# Tuning a nanobody against a Mesobacillus boroniphilus protein

The target was the tail specific protease domain-containing protein from Mesobacillus boroniphilus, possibly just one domain of it.

Target sequence: MAAVLRGYIGCKVIIGTECAGKAKKVNGRISFVGTDFVELVIHENNKVSQNHSKKKYRMIPFDTINWFEMDEGNNA

Starting nanobody, numbered sequentially along the chain: QVQLVESGGGLVQAGDSLRLSCAASGRTSSNDPTGWFRQALGKEREFVAVIIGGSGVTYYTDSVKGRFTISRDNAKNTVYLQMNSLKPEDTAVYYCARNRRVSVREIGRPEGYDYWGQGTQVTVSS

The two are predicted to dock like this:
């Protein structure tokens, strides 16, 4: 899993996860791949008008990932 | 819609080489997992090899490691399987398979792939 996800570092992806038996999707740019988790950068839609973007990070354990794919609209 | 067309199969002698091609058309991405499965007479379809993502991470079934190489040409939207040192037990119909997603627990299973080619026969005589 880690080796596959490392090939997507810097790419925008959609990750299908499962939480409490419910399927969820997480969109973000892969910033780091650990041994048992992946880190996504998620940009806020409601940024304050400033010269700097505010970044949010989300850690997704590999055990919760069912699938992932490229977010086609953002990597061209 | 994605269409996959295999080519390059044939009848060869043990120890020979063949290169299979899988040309993809329609809505595809070079990052989509693309792989090869094979089905020998009277057996279930089994995983052979897959190439995944922009970096081209590859996986192989143990019986072909060191003999087969999966590769791709993104400009031609084509995936290849170079088969060296062929053995009679490699005789099978070889299928190209592709998915839009990396299905984490299904990469080595037919269920992980939505699109399939028609298959190309490889026969290896002793």
């Amino acid at each position: 899993m880690a080796a596959v996800l490392r090939g997507y570092i810097g790419c925008k992806v959609i990750i299908g996860t499962e939480c409490a038996g419910k399927a969820k999707k997480v969109n973000g740019r892969i910033s780091f791949v650990g041994t048992d988790f992946v880190e996504l950068v998620i940009h806020e839609n409601n940024k304050v008008s400033q010269n700097h973007s505010k970044k949010k990070y989300r850690m997704i354990p590999f055990d919760t990932i069912n699938w992932f794919e490229m977010d086609e609209g953002n990597n061209a | 819609q994605v269409q996959l067309v295999e080519s390059g199969g044939g009848l060869v002698q043990a120890g020979d080489s063949l290169r299979l091609s899988c040309a993809a058309s329609g809505r595809t991405s070079s990052n989509d997992p693309t792989g090869w499965f094979r089905q020998a007479l009277g057996k279930e379809r089994e995983f052979v090899a897959v190439i995944i993502g922009g970096s081209g991470v590859t996986y192989y079934t143990d019986s072909v490691k060191g003999r087969f190489t999966i590769s791709r040409d993104n400009a031609k939207n084509t995936v290849y399987l170079q088969m060296n040192s062929l053995k009679p037990e490699d005789t099978a119909v070889y299928y190209c398979a592709r998915n839009r997603r990396v299905s984490v627990r299904e990469i080595g299973r037919p269920e992980g792939y939505d699109y399939w080619g028609q298959g190309t026969q490889v026969t290896v005589s002793s």

Every structure and every effect of a sequence change described here was predicted by computer, not measured.

## CDR1 and the contact with the target's Trp67

The first mutant was N31T, in CDR1. Asn31 hydrogen-bonded through its backbone to the target's Tyr8 and packed against its Met70. Modeling suggested that the binder retained its affinity after this swap, so the starting design remained the parent sequence. Thr31 kept the bond and leaned on Tyr8 instead, while the binder's Arg105 lost a hydrogen bond to the backbone of the target's Asp63. A backbone bond needs no particular side chain, which may explain the tolerance.

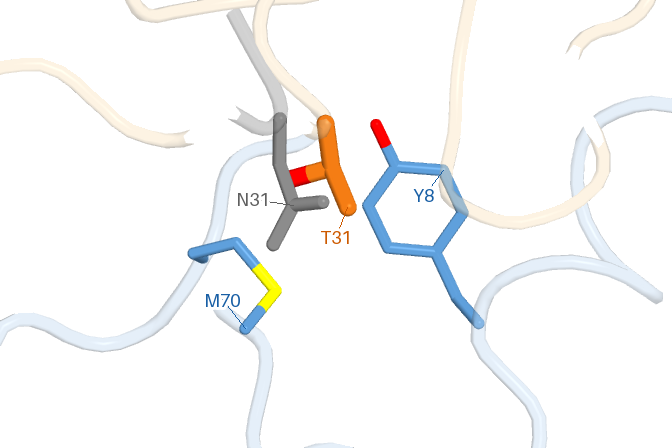
N31T beside the target's Tyr8 and Met70, with the old side chain gray, the new one orange and target residues blue. Here and below, any dashes link polar atoms that lie close in one sampled model; only those that persist from model to model count as bonds in the text.

Next came S103Y in CDR3, where Ser103 only grazed the target's Asn66 and Trp67. Against the parent sequence, this mutant won on predicted affinity by a wide margin and replaced it. Tyr103 packed against Trp67. Its ring probably covered exposed tryptophan surface that the small, polar serine could hardly reach.

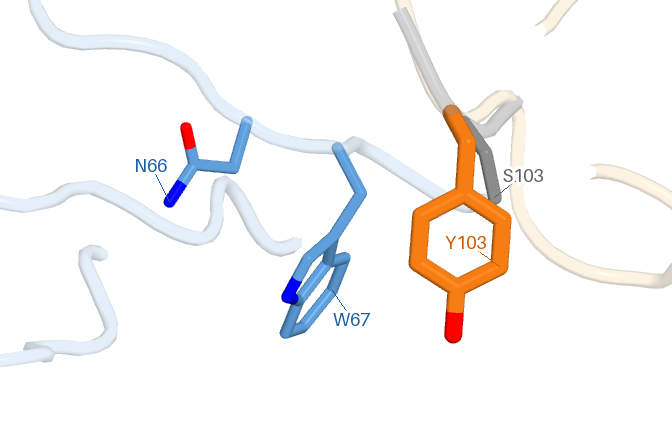
S103Y with the target's Asn66 and Trp67.

N31A, I52V and Y103N were then combined. Asn31 bonded to the target's Tyr8, Ile52 in CDR2 rested on its Val4, and Tyr103 lay against its Trp67. Together the swaps were predicted to make a looser binder, and they were dropped. Ala31 kept the backbone bond and packed on Tyr8 and Met70, and Val52 still reached Val4, but Asn103 only brushed Asn66 and Trp67. Losing the ring was the likeliest cause, though it was not isolated.

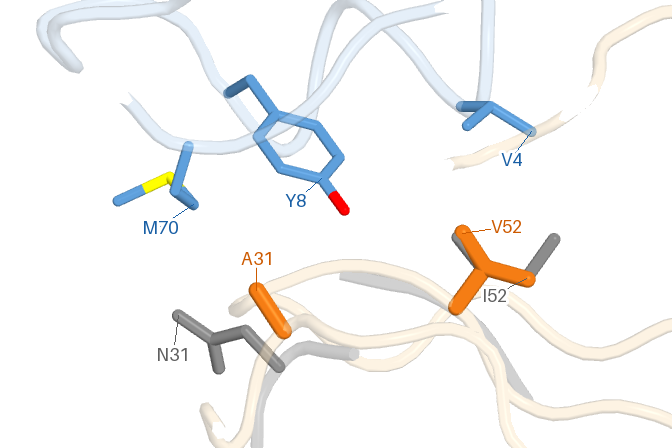
N31A and I52V with the target's Val4, Tyr8 and Met70.

Another mutant paired N31A, at the backbone bond to the target's Tyr8, with G108R, at a CDR3 glycine that had no steady contact. The modeled affinity held, and the parent sequence stayed. Ala31 preserved the bond and packed against Tyr8, while Arg108 found no partner. Neither position seemed to depend much on its side chain.

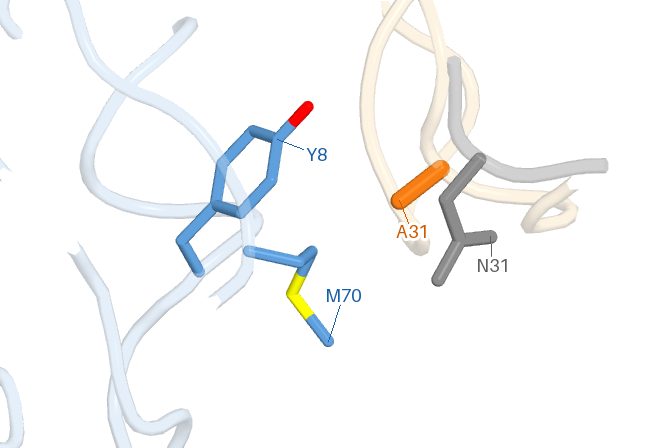
N31A near the target's Tyr8 and Met70.

## CDR2 and the far side of CDR3

I52R, S55E and Y103M changed the isoleucine on the target's Val4, a serine skimming its Gly7, and the tyrosine on its Trp67. This mutant lost heavily to the parent sequence on predicted affinity. It could not be placed reliably on the target, so its contacts were unknown. Putting charges beside a nonpolar stretch of helix while removing the ring was plausibly too much, but no single swap could be blamed.

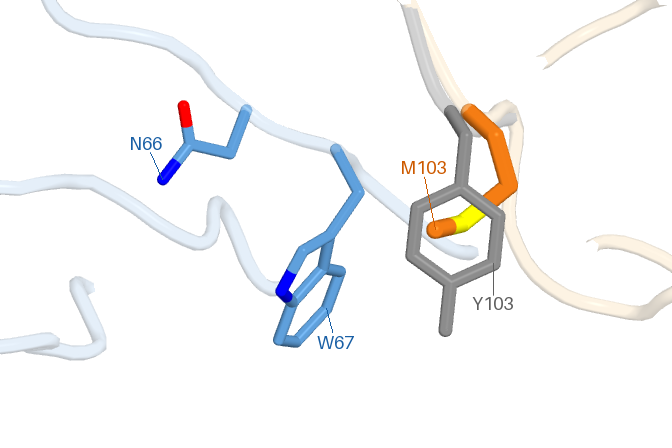
Y103M with the target's Asn66 and Trp67.

Y103N, E106R and G108R replaced the ring on the target's Trp67 and two CDR3 residues that made no lasting contact. The result was predicted to be neither tighter nor looser, and it was not kept. Asn103 hardly met Asn66 and Trp67, neither arginine engaged the target, and the binder's Asn31 lost its bond to Tyr8. The contacts did not explain the tie, which showed that losing Tyr103 was not costly in every background.

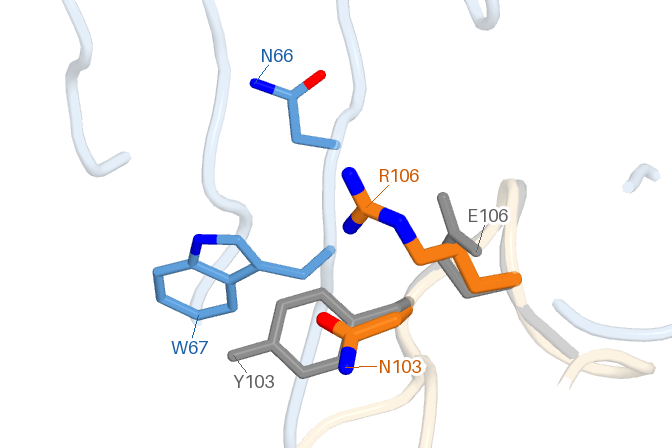
Y103N and E106R, shown with the target's Asn66 and Trp67.

N31A was also tried with E106K. Asn31 made its backbone bond to the target's Tyr8, and Glu106 had no regular partner. Modeling again suggested unchanged affinity, leaving the parent sequence in place. Ala31 now only grazed Tyr8 and Met70, and Lys106 stayed unengaged. The Tyr8 bond looked dispensable, and reversing a charge outside the interface apparently mattered little.

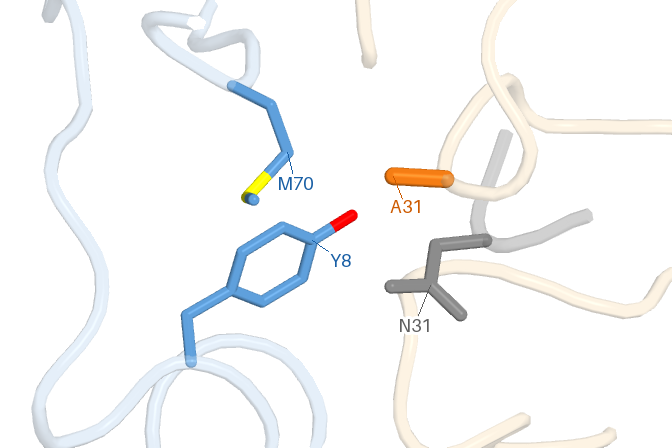
N31A alongside the target's Tyr8 and Met70.

## CDR3 along the target's strand

G53L and R101F came together. Gly53 in CDR2 lightly touched the target's Tyr8, while Arg101 packed against its Trp67 and Glu69 and formed a salt bridge with Glu69, despite the like charge of its nearby Lys25. Against the parent sequence, the mutant lost badly on computed affinity. No dependable binding pose emerged. Phenylalanine cannot form the salt bridge, and leucine may not have fitted where glycine sat, so either could have been responsible.

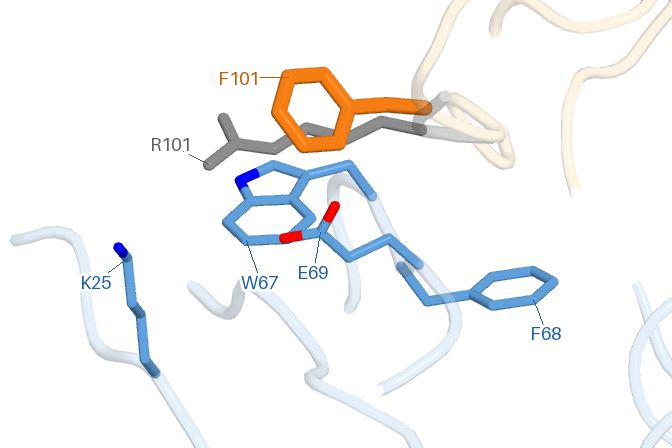
R101F with the target's Lys25, Trp67, Phe68 and Glu69.

I52V was next paired with V102P. Ile52 sat on the target's Val4, while Val102 packed against its Phe68 and bonded to that residue backbone to backbone, as neighboring β-strands do. The pair was predicted to make a far looser binder, and it was discarded. The model settled on no clear pose. Proline lacks an amide hydrogen and fits poorly in a paired strand, making it the stronger suspect, particularly as Val52 had reached Val4 in an earlier mutant.

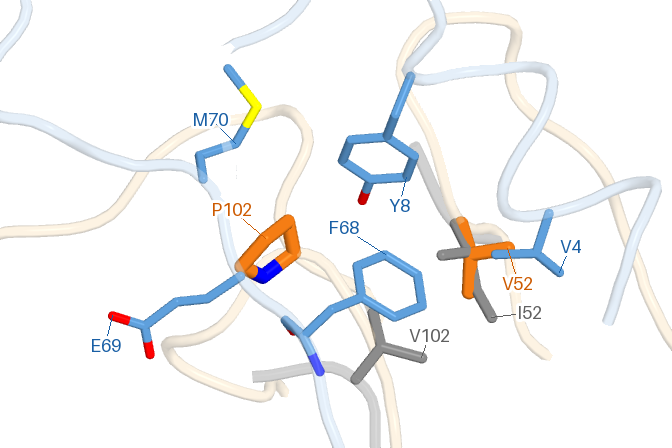
V102P and I52V laid onto the earlier design's pose, with the target's Val4, Tyr8, Phe68, Glu69 and Met70.

V104W was tested alone. Val104 nestled among the target's Met1, Ile65, Asn66 and Phe68, and shared a backbone hydrogen bond with Asn66. Modeling suggested that the binder lost affinity, so valine stayed. Trp104 kept the bond and the Met1 contact and reached Val4, but gave up the packing on Ile65, Asn66 and Phe68. The indole was probably too large for the hollow that valine filled.

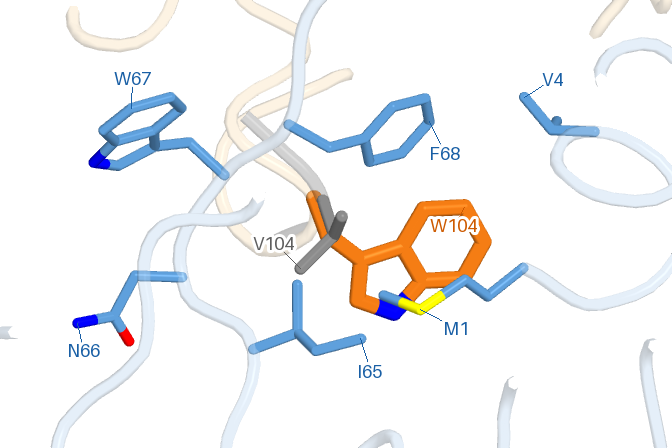
V104W among the target's Met1, Val4, Ile65, Asn66, Trp67 and Phe68.

R100K, R101S and V102L altered consecutive CDR3 residues. Arg100 formed a salt bridge with the target's Glu72, Arg101 did so with its Glu69, and Val102 paired with its Phe68. On predicted affinity, this mutant fell far behind the parent sequence. Its position on the target was uncertain. Lysine keeps the charge and leucine stays hydrophobic, so serine was chemically the most drastic swap, though all could have contributed.

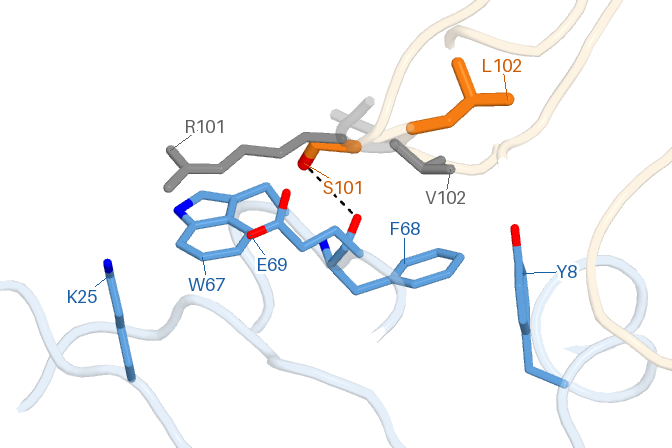
V102L and R101S with the target's Tyr8, Lys25, Trp67, Phe68 and Glu69.

R101G, Y103L and V104A replaced the arginine bridging to the target's Glu69, the ring on its Trp67, and the valine tucked against its Met1, Ile65 and Phe68. The combination was predicted to bind much more loosely and was set aside. It gave no trustworthy complex. Shrinking all these side chains presumably stripped away much of the packing along with the salt bridge, and glycine may have made the strand floppier.

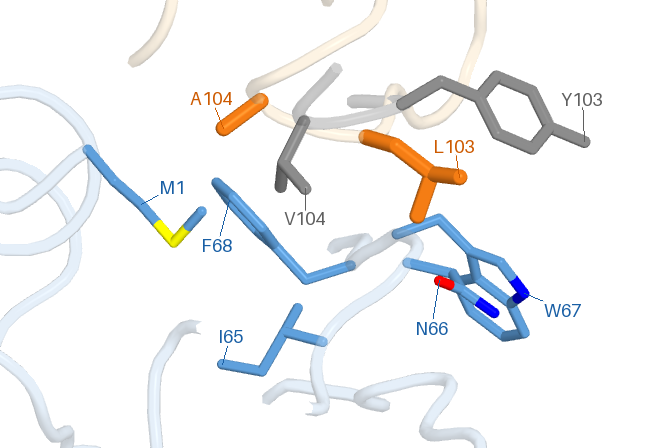
V104A and Y103L laid onto the earlier design's pose, with the target's Met1, Ile65, Asn66, Trp67 and Phe68.

V102F, on its own, enlarged the valine that packed on the target's Phe68 and bonded to its backbone. Modeling suggested a loss of affinity, and the parent sequence stood. Phe102 kept both interactions and also touched Val4, so the contacts alone did not account for the drop. The ring may have crowded the site, and β-branched valine is also well suited to a strand.

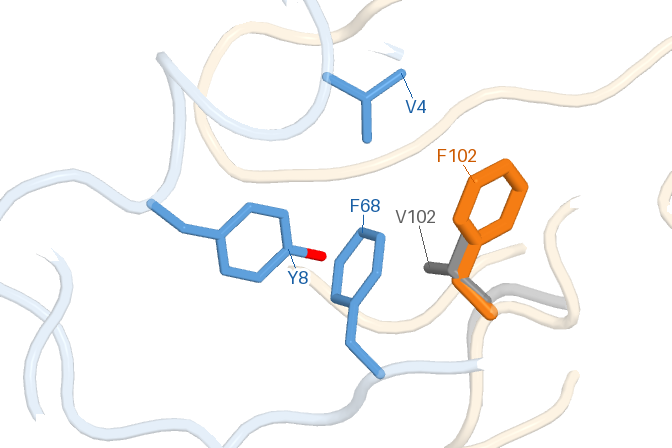
V102F with the target's Val4, Tyr8 and Phe68.

## The loops around the target's helix and strand

I52V and S55G trimmed two CDR2 residues: Ile52, on the target's Val4, and Ser55, just touching its Gly7. This mutant won on predicted affinity and became the parent sequence. Val52 still packed on Val4 and Gly55 still skimmed Gly7, so no new contact at either site explained the gain. Smaller residues may have let the loop settle more comfortably against the helix, but the credit belonged to the pair.

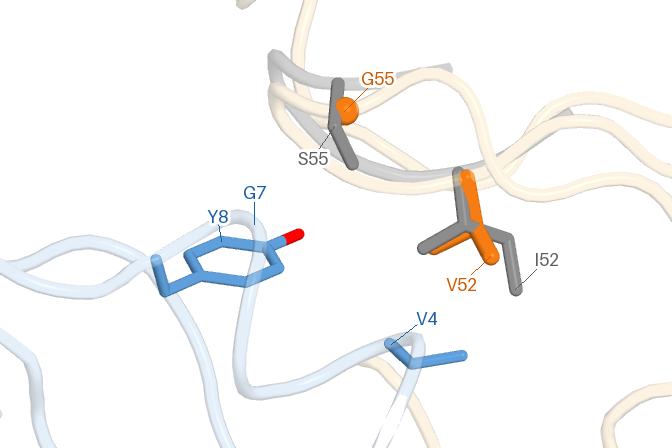
I52V and S55G with the target's Val4, Gly7 and Tyr8.

N31A, N99S and G108R followed. Asn31 now both bonded to and packed on the target's Tyr8, while Asn99 and Gly108 had no steady contacts. The swaps were predicted to leave binding neither tighter nor looser, and none was adopted. Ala31 reproduced the Tyr8 interactions, Ser99 and Arg108 stayed unengaged, and the binder's Arg100 stopped packing against the target's Glu69. These changes were probably too peripheral to matter.

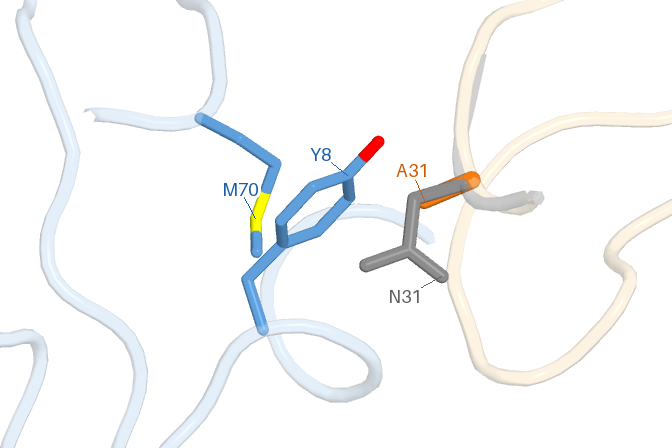
N31A with the target's Tyr8 and Met70.

Y59F and R101E removed the hydroxyl from Tyr59, which rested on the target's Val4, and reversed the charge of the arginine paired with its Glu69. Modeling suggested a large loss of affinity, and both swaps were dropped. No convincing pose was found. Glu101 would be expected to repel Glu69, with the target's nearby Lys25 apparently unable to compensate. That seemed likelier than an effect of the mild Y59F, though they were not separated.

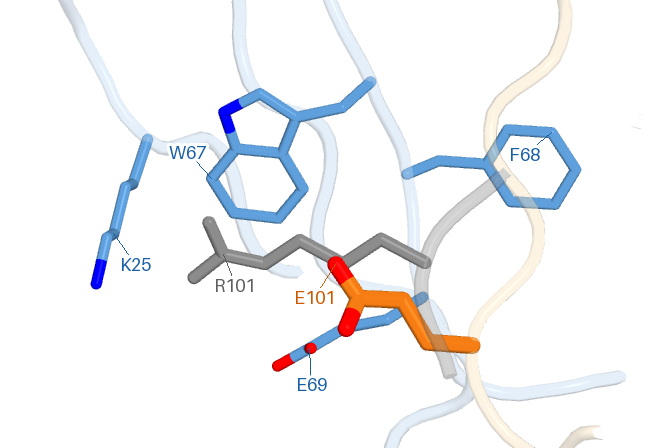
R101E with the target's Lys25, Trp67, Phe68 and Glu69.

N31A and Y103N were then tried as a pair, replacing the residues on the target's Tyr8 and Trp67, respectively. Against the parent sequence, the mutant lost on modeled affinity. Ala31 kept the Tyr8 interactions and the binder's Arg105 gained packing on the target's Asn66, but Asn103 made only glancing contact with Asn66 and Trp67. Since N31A had appeared in several ties, the missing ring was the probable cause, even though Y103N had once been tolerated alongside E106R and G108R.

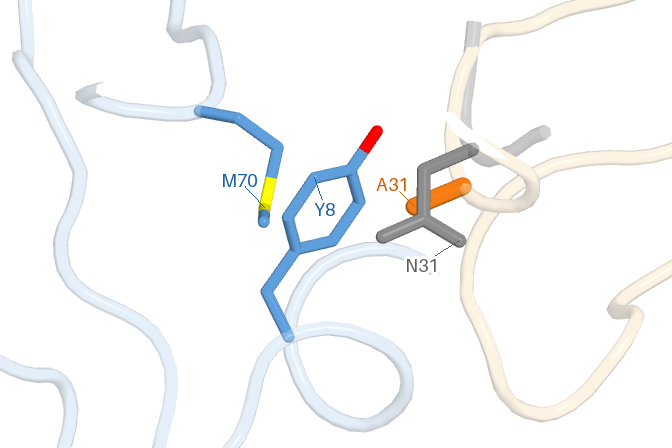
N31A next to the target's Tyr8 and Met70.

N31A, P33I and T34M reworked CDR1. Asn31 bonded to and packed on the target's Tyr8, whereas Pro33 and Thr34 had no steady contact. These swaps were predicted to make a tighter binder, and all three entered the parent sequence. Ala31 kept the backbone bond and packed on Met70, Ile33 and Met34 stayed off the target, and the binder's Arg100 lost its packing on Glu69. The contacts offered no clear explanation. The swaps may have improved the loop's shape or internal packing, but none was isolated.

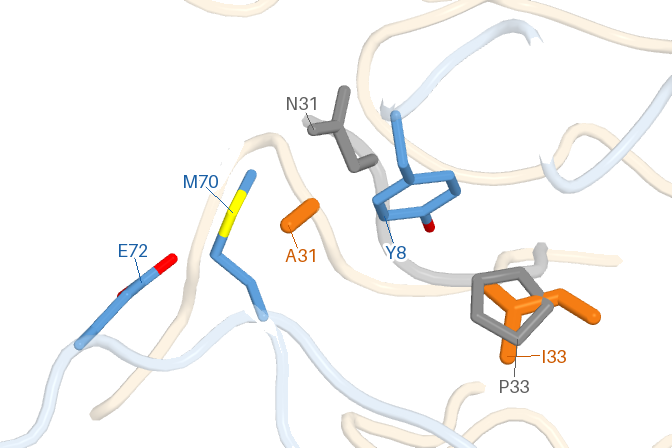
N31A and P33I with the target's Tyr8, Met70 and Glu72.

Y59W and V104L enlarged the tyrosine on the target's Val4 and the valine among its Met1, Ile65, Asn66 and Phe68. Modeling suggested that the binder lost affinity, so neither was kept. Trp59 made no steady contact, and the binder's Val57 also came off Val4. Leu104 held the backbone bond and most of the packing, but no longer packed on Asn66. Weaker coverage of Val4 and a poorer fit at position 104 were both plausible causes.

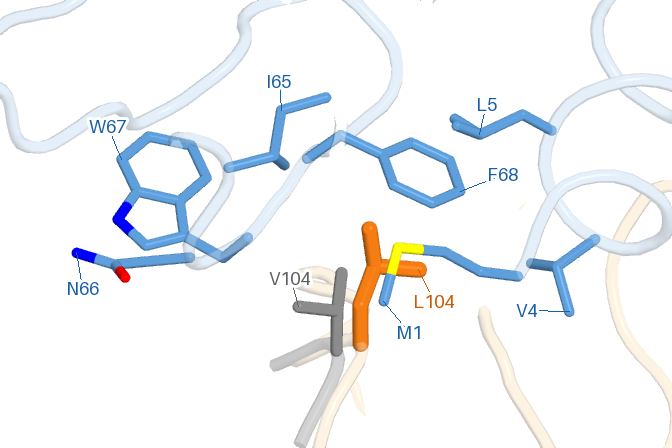
V104L among the target's Met1, Val4, Leu5, Ile65, Asn66, Trp67 and Phe68.

## The whole interface

The best design carried N31A, P33I, T34M, I52V, S55G and S103Y. It was predicted to bind far better than the starting nanobody, with a confidently modeled interface.

Final sequence: QVQLVESGGGLVQAGDSLRLSCAASGRTSSADIMGWFRQALGKEREFVAVIVGGGGVTYYTDSVKGRFTISRDNAKNTVYLQMNSLKPEDTAVYYCARNRRVYVREIGRPEGYDYWGQGTQVTVSS

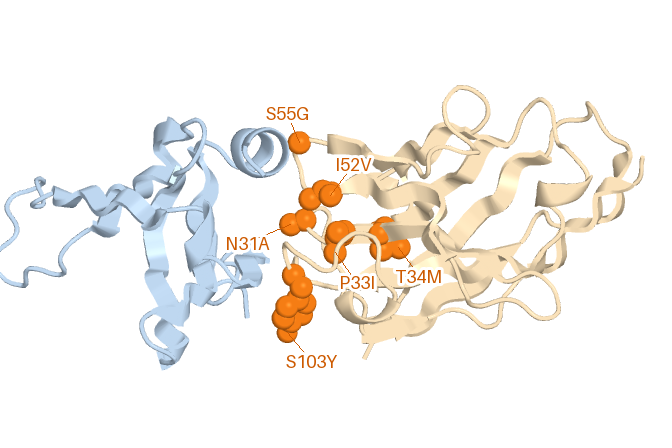
The final complex, with the target pale blue, the binder pale orange and the side chains that differ from the start as orange spheres.

Above all, the predictions favored a CDR3 running alongside the target's strand, with the binder's Val102 and Val104 bonded backbone to backbone with the target's Phe68 and Asn66. Compact, β-branched side chains suited both positions, and an aromatic swap at either lowered predicted affinity. Between them, Tyr103 on the target's Trp67 gave the only gain traceable to a single swap.

Arginines flanked this segment. The binder's Arg100 and Arg101 formed salt bridges with the target's Glu72 and Glu69, and Arg105 hydrogen-bonded to its Asn66 and the backbone of its Ile65. Every mutant lacking Arg101 fared far worse, although each carried other swaps too.

At the target's helix, the models favored modest hydrophobic coverage of Val4 by the binder's Val52, Val57 and Tyr59, with Val52 also reaching Tyr8 and glycine at position 55. In CDR1, Ser29 bonded to the target's Glu72, and Ala31, Ile33 and Met34 were favored as a set. Binder positions 31, 99, 106 and 108 looked permissive.

The predictions argued against extra bulk at binder positions 102 and 104. Less directly, because these swaps came in combinations, they also discouraged proline in the paired strand, losing the arginine at 101 or the ring at 103, tryptophan at 59, and charged or bulky additions where CDR2 meets the helix.